# Minibinder edits against a bacterial DNA polymerase beta subunit

The target was a bacterial protein annotated as DNA polymerase subunit beta, possibly a single domain of it, and the binder had 90 residues. All structures and outcomes described here were computed, and none was measured experimentally.

Target sequence: MSKERILSLLASRREDILVKFGVRKLGIFGSAARDDMRSGSDVDILVEFQAPATFDQYMDLKAYLETLLGTTVDLVTEDALKPRMGPLVEKDLVRVA

Starting binder: QRPLKYSRRELKSMAETLASQLKNQAPNLEAKKKILSGKSPERKQAIVDMLEDGSDIFGLELPGGAEAVLKNPEAIIEYLEEVLEEFDAQ

A model of the two together, with the target as the first chain:
Amino acid sequence: MSKERILSLLASRREDILVKFGVRKLGIFGSAARDDMRSGSDVDILVEFQAPATFDQYMDLKAYLETLLGTTVDLVTEDALKPRMGPLVEKDLVRVA
Amino acid sequence: QRPLKYSRRELKSMAETLASQLKNQAPNLEAKKKILSGKSPERKQAIVDMLEDGSDIFGLELPGGAEAVLKNPEAIIEYLEEVLEEFDAQ
């Protein structure tokens, strides 16, 4: 799946993602953001929630994104990034919201 | 050597989210139990996977001897409820 298709699908549901799931910022990173995905690769998504999320809210968002994109999503919160990994993720990051 | 269903970054994200929820949205033992109960089998397995990855959901040093219980998703929720009850009884 191409970077353009992923961004198009996410953009098509941007309002739902932000409002229904309480998302402040959402972006893709990794191979999807570099447009060099191999077949069967996960889509790496970085999320920041508007307020502290519940576990069910996180899992609901992950399931929603996997259904929307038709593939496995690796959903990562900004707080979970190791300090060393943050700059690498920000380098590739393509924000949708 | 069980393959992880989730990436380690996801397990960390899940664990921090659940820990924050228990800390910020559960003022008492009954609220914490409600947050842990009623999860789908998939979400119970995610909690097991977080603990097997070494994530600290409760800020606790878990008592030894939980390894066999941690391999059974249905048993893990009961184990966590017992741990929470023991802290409340202190």

The target site comprised a helical face bearing Phe55, Tyr58 and Met59, a strand from Val73 to Thr77, and nearby residues such as Ala53 and Ala80. Its charged groups included Asp56, Asp60, Lys62 and Asp74. The starting binder, the first lead, met it mainly through helices 1 and 3. All edits refer to the binder.

(1) E10D, S13A and L18F, in helix 1, left the ranking about the same. Asp10 kept the salt bridge to target Lys62, and Phe18 still lay against target Phe55. Ala13 touched target Tyr58 but lost serine's hydrogen bonds to target Thr77, suggesting that these were dispensable here. The edits were not kept.

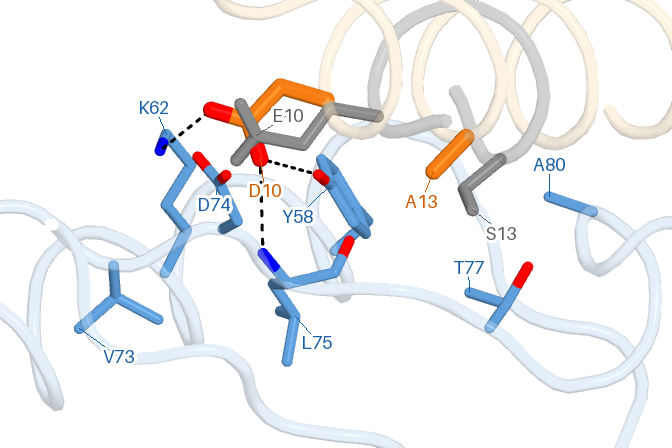
E10D and S13A near target Tyr58, Lys62, Asp74 and Thr77, with old side chains gray, new ones orange and target residues blue. The close-ups each come from a single predicted structure, whose polar contacts are dashed; only those that persist from model to model count as bonds in the text.

(2) With S7D, R9K and L18K, predicted binding was far weaker. No reliable pose emerged, so new contacts were unknown. Loop residue Ser7 had hydrogen-bonded to target Asp74, and Arg9 had paired with target Asp44 and Asp74. An aspartate near these acids, or a lysine beside hydrophobic target Phe55, could have been responsible.

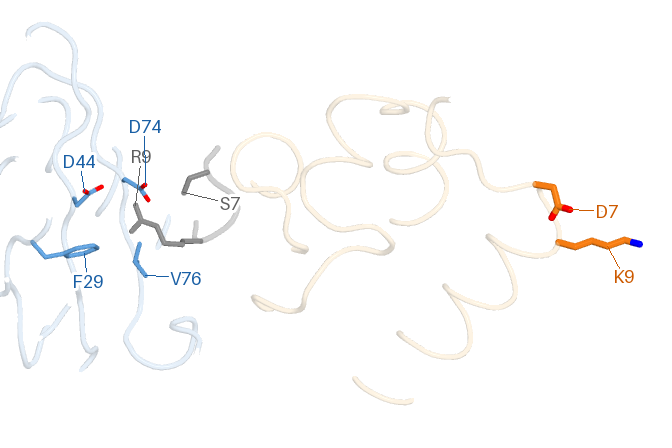
R9K and S7D, laid onto the earlier pose, near target Phe29, Asp44, Asp74 and Val76.

(3) The candidate with S7R, T17L and K39I ranked better. Arg7 formed salt bridges to target Asp42 and Asp74. In helix 1, Leu17 reached target Tyr58 and Thr77 as well as Ala53, whereas threonine had met Ala53 and Thr54. Loop residue Ile39 gave up lysine's contacts with target Phe55 and Asp56. No edit could be credited individually, and all three entered the current lead.

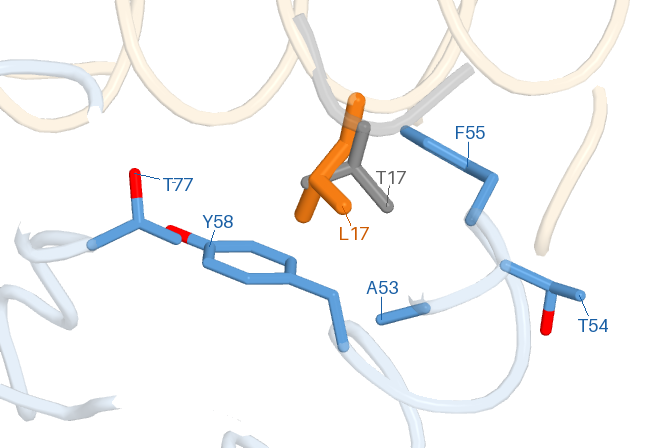
T17L among target Ala53, Thr54, Phe55, Tyr58 and Thr77.

(4) E16Q and L18M made little difference to predicted binding. Gln16 removed a negative charge beside target Asp79 and hydrogen-bonded to the backbone there and at target Ala80. Met18 replaced leucine against target Phe55. Relieving the apparent repulsion brought no net gain, and the current lead stood.

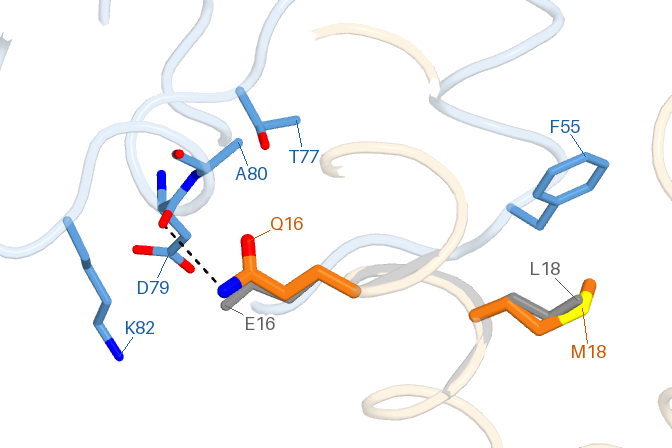
E16Q and L18M with target Phe55, Asp79 and Ala80.

(5) Combining L18F, Q21T and R43W gave a far worse ranking. The shorter Thr21, in helix 1, lost glutamine's hydrogen bond to the target Phe55 backbone. In helix 3, Trp43 spread across the target helix but forfeited arginine's salt bridges to target Asp56 and Asp60. Phe18 had been tolerated in candidate 1, making the other two edits likelier causes.

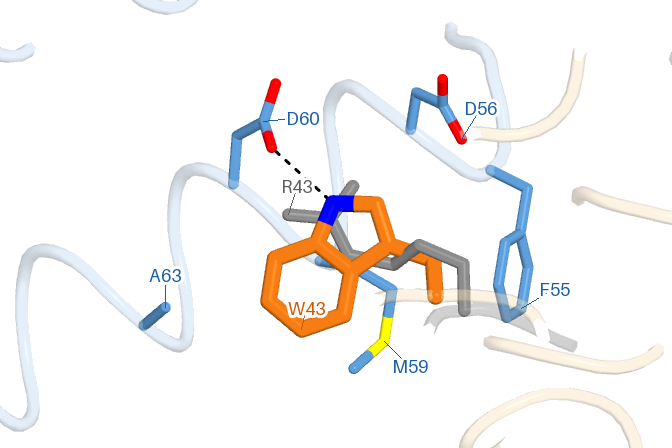
R43W beside target Phe55, Asp56, Met59, Asp60 and Ala63.

(6) L17M with I47N produced far weaker predicted binding, and the binder could not be placed with confidence. Leu17 had rested on target Ala53, Tyr58 and Thr77, and Ile47 of helix 3 on target Phe55. A polar asparagine plausibly suited that aromatic ring poorly, although the methionine could not be excluded.

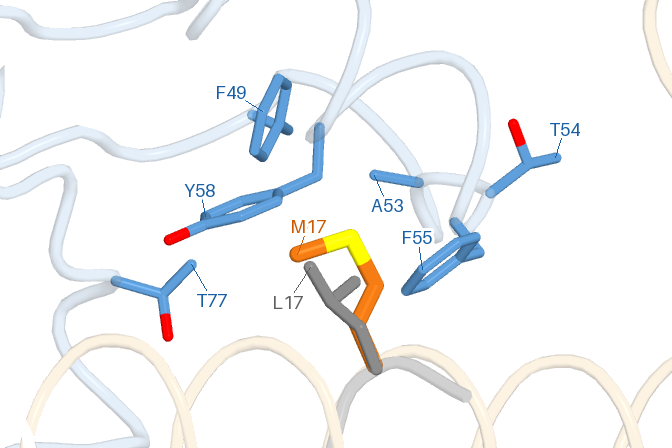
L17M near target Ala53, Phe55, Tyr58 and Thr77.

(7) Predicted binding was stronger with R7S and I47V. The restored Ser7 offered a hydrogen bond to target Asp74 in place of arginine's two salt bridges. Valine, one carbon smaller than isoleucine, still touched target Phe55, and binder Ala46 gained contact with target Met59. Helix 3 may have settled more snugly, though neither edit was tested alone. This candidate became the current lead.

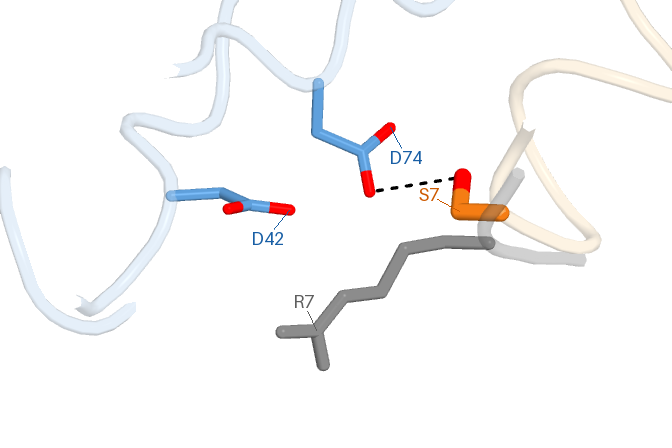
R7S beside target Asp42 and Asp74.

(8) The pair E16F and Q21M ranked worse than the current lead. Phe16 touched target Asp79 but lost the hydrogen bond to the target Ala80 backbone. Met21 lay against target Thr54 and Phe55 without glutamine's backbone hydrogen bond, and binder Leu18 lost contact with that ring. Nonpolar contact apparently failed to replace the polar links.

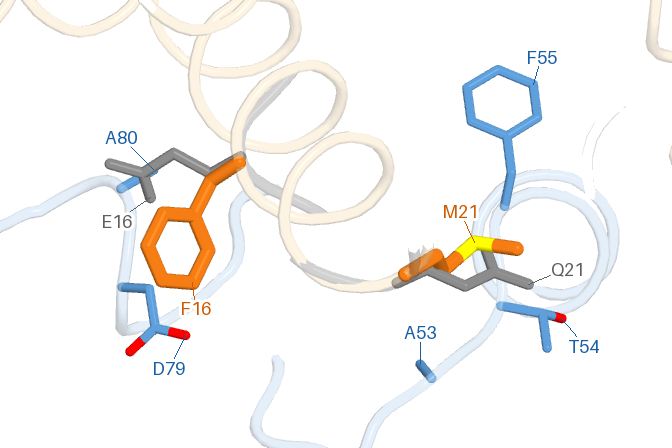
Q21M and E16F with target Thr54, Phe55, Asp79 and Ala80.

(9) After L17A and R43N, the ranking was essentially unchanged. Ala17 lost target Tyr58 and only grazed target Ala53. Asn43 exchanged the salt bridge to target Asp60 for hydrogen bonds to target Asp56 and Asp60, and touched target Phe55 and Met59. Neither leucine's bulk nor arginine's charge seemed essential, unless the edits offset each other. The current lead was retained.

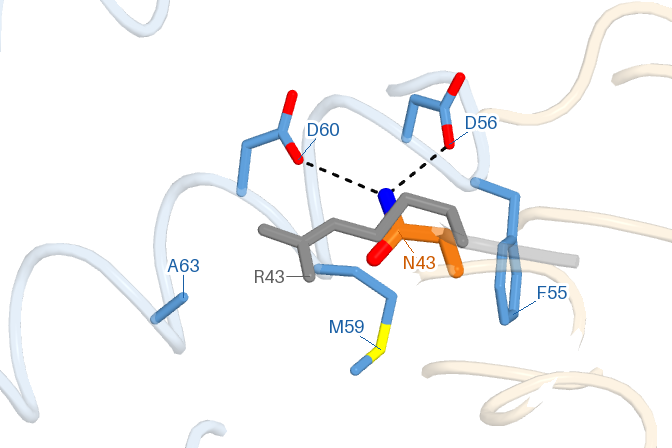
R43N near target Phe55, Asp56, Met59 and Asp60.

(10) K12I and S13Q, neighbors in helix 1, ranked far worse. Ile12 could not reproduce lysine's hydrogen bonds to the backbone of target Ala80 and Lys82. Gln13 still bonded to target Thr77, but no longer to its backbone, and binder Glu10 and Met14 also lost contacts. The longer side chain at 13 may have pushed the helix away from the target strand.

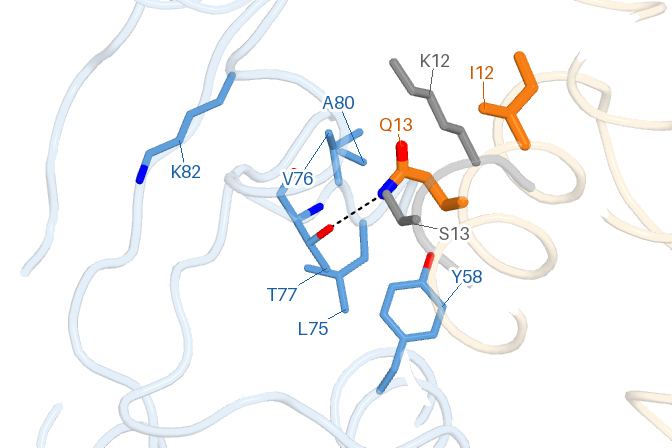
S13Q and K12I near target Tyr58, Thr77, Ala80 and Lys82.

(11) For K12V, V47I and M50Y, predicted binding was far weaker. Val12 touched target Ala80 but lacked both of lysine's backbone hydrogen bonds. In helix 3, Ile47 remained on target Phe55, while Tyr50 found no stable partner where methionine had grazed that ring. Binder Ala46 lost target Met59. Both the missing bonds and the added bulk were possible causes.

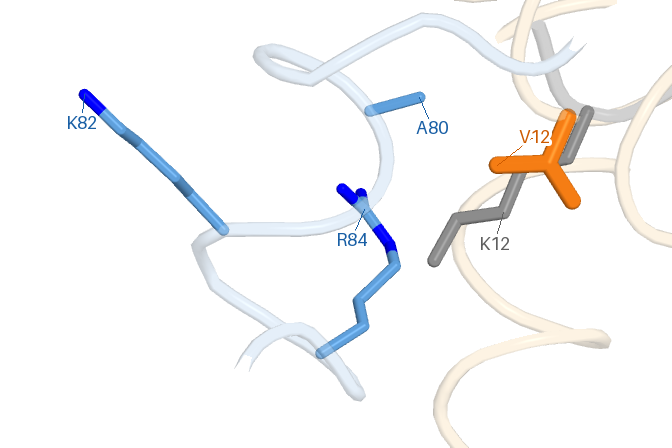
K12V beside target Ala80, Lys82 and Arg84.

(12) Q25Y with Q90W weakened predicted binding. In helix 1, Tyr25 kept contact with target Pro52 but lost the hydrogen bond to the target Ala53 backbone. At the C-terminus, Trp90 made no lasting contact, where glutamine had brushed target Arg84. These small changes did not clearly explain the decline.

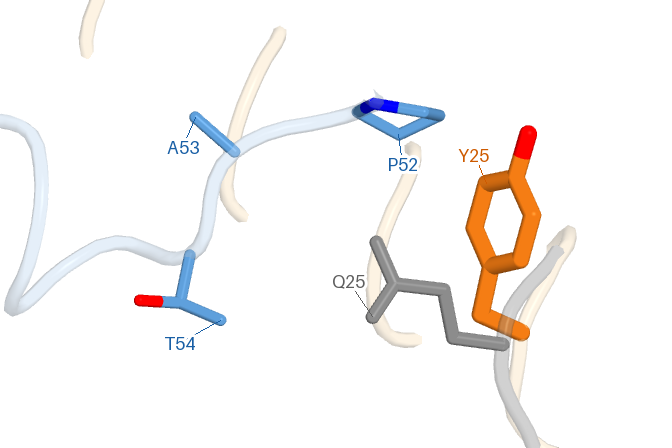
Q25Y beside target Pro52, Ala53 and Thr54.

(13) The set L17V, I39K and A46S ranked far worse. Val17 exchanged target Tyr58 for Thr54, and Lys39, like isoleucine, hardly reached target Asp56. Ser46 lost alanine's contacts with target Phe55 and Met59, while binder Arg43 lost its salt bridge to target Asp60. Since even alanine had been tolerated at 17, the polar serine on a hydrophobic patch was a reasonable, though unproven, suspect.

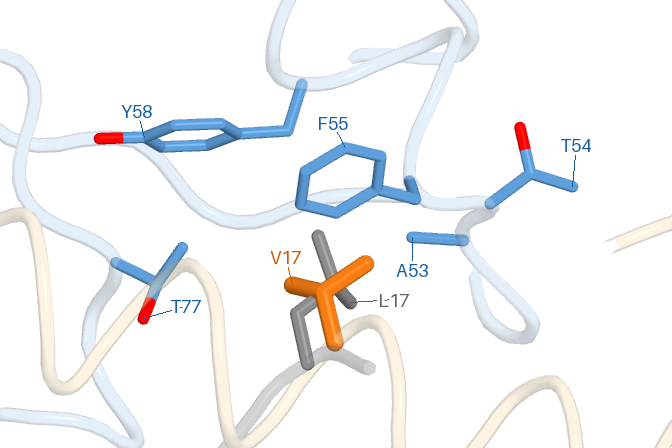
L17V among target Ala53, Thr54, Phe55 and Tyr58.

(14) E16Q, L17I and Q25M ranked about level with the current lead and were not adopted. Gln16 preserved the hydrogen bond to the target Ala80 backbone, and Ile17 covered target Ala53, Thr54 and Tyr58. Met25 stayed on target Pro52 without bonding to Ala53, so the loss of that bond alone was unlikely to explain candidate 12.

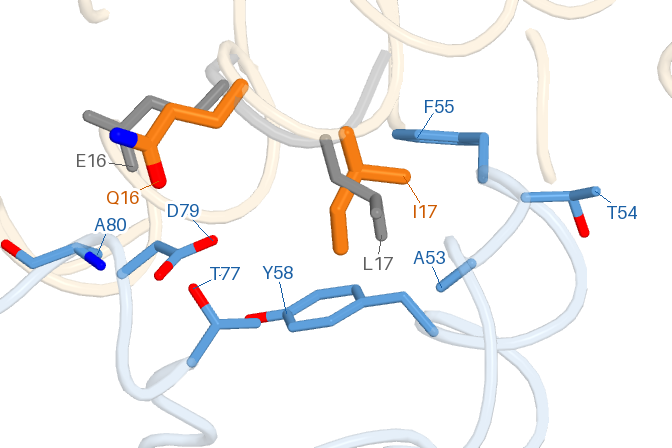
L17I and E16Q with target Ala53, Tyr58, Asp79 and Ala80.

(15) Introducing E10S and S13D made predicted binding far weaker. Ser10 hydrogen-bonded to target Asp74 but lost the links to target Lys62 and Leu75. Asp13 lost its hold on target Thr77 and only skimmed the strand. Given that alanine had been accepted at 13, the new charge or size probably mattered more than the missing hydroxyl, though Ser10 may have contributed.

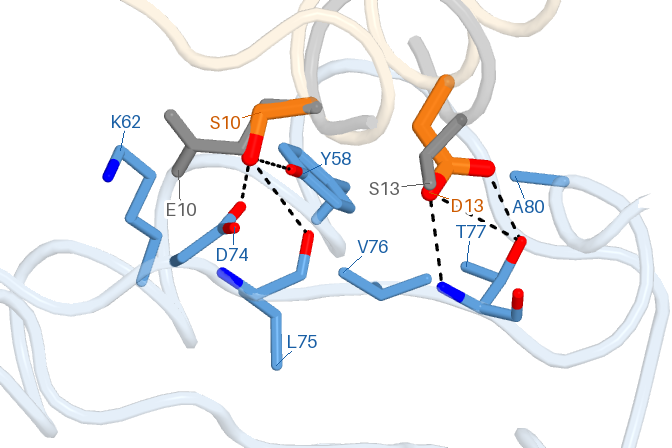
S13D and E10S near target Tyr58, Lys62, Asp74, Leu75 and Thr77.

(16) R9Y and E10Q left predicted binding about where it was. Tyr9 extended arginine's contact with target Val76 to Leu81 and Met85. Gln10 still touched target Asp74 but lost the Lys62 salt bridge and the Leu75 backbone bond. Added hydrophobic contact, or relief of repulsion from Asp74, may have balanced these losses. The edits were not carried forward.

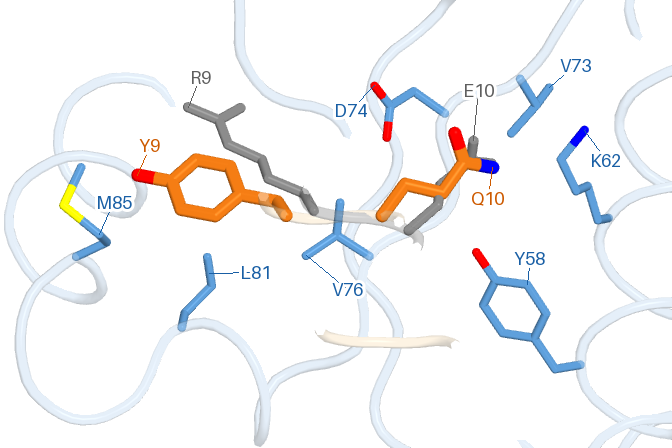
E10Q and R9Y with target Lys62, Asp74, Val76, Leu81 and Met85.

Candidate 7 was the best design overall. It carried T17L, K39I and I47V, ranked far better than the start, and had a confidently predicted interface.

Final binder: QRPLKYSRRELKSMAELLASQLKNQAPNLEAKKKILSGISPERKQAVVDMLEDGSDIFGLELPGGAEAVLKNPEAIIEYLEEVLEEFDAQ

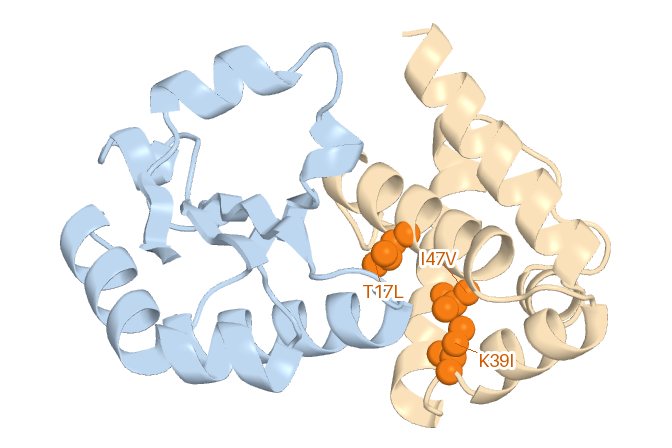
The whole final complex, with the target pale blue, the binder pale orange and side chains differing from the start as orange spheres.

The predictions favored a nonpolar cover over target Phe55, Tyr58 and Met59, supplied by binder Met14, Leu17, Leu18, Ala46 and Val47. Positions 17 and 18 accepted several hydrophobic side chains, while the best design had small ones at 46 and 47. Around this patch, they favored hydrogen bonds to the target backbone from binder Lys12, Gln21 and a glutamate or glutamine at 16. Binder position 13 suited serine or alanine against the target strand, 43 suited arginine or asparagine facing target Asp60, and 7 suited serine beside target Asp74. Binder Glu10 paired with target Lys62 but appeared replaceable by aspartate or glutamine.

Because edits were always tested in groups, the features to avoid remain inferences. The predictions disfavored polar or charged side chains at binder positions 18, 46 and 47, larger or acidic ones at 13, an acid at 7, and hydrophobic replacements at 12, 16, 21 and 43.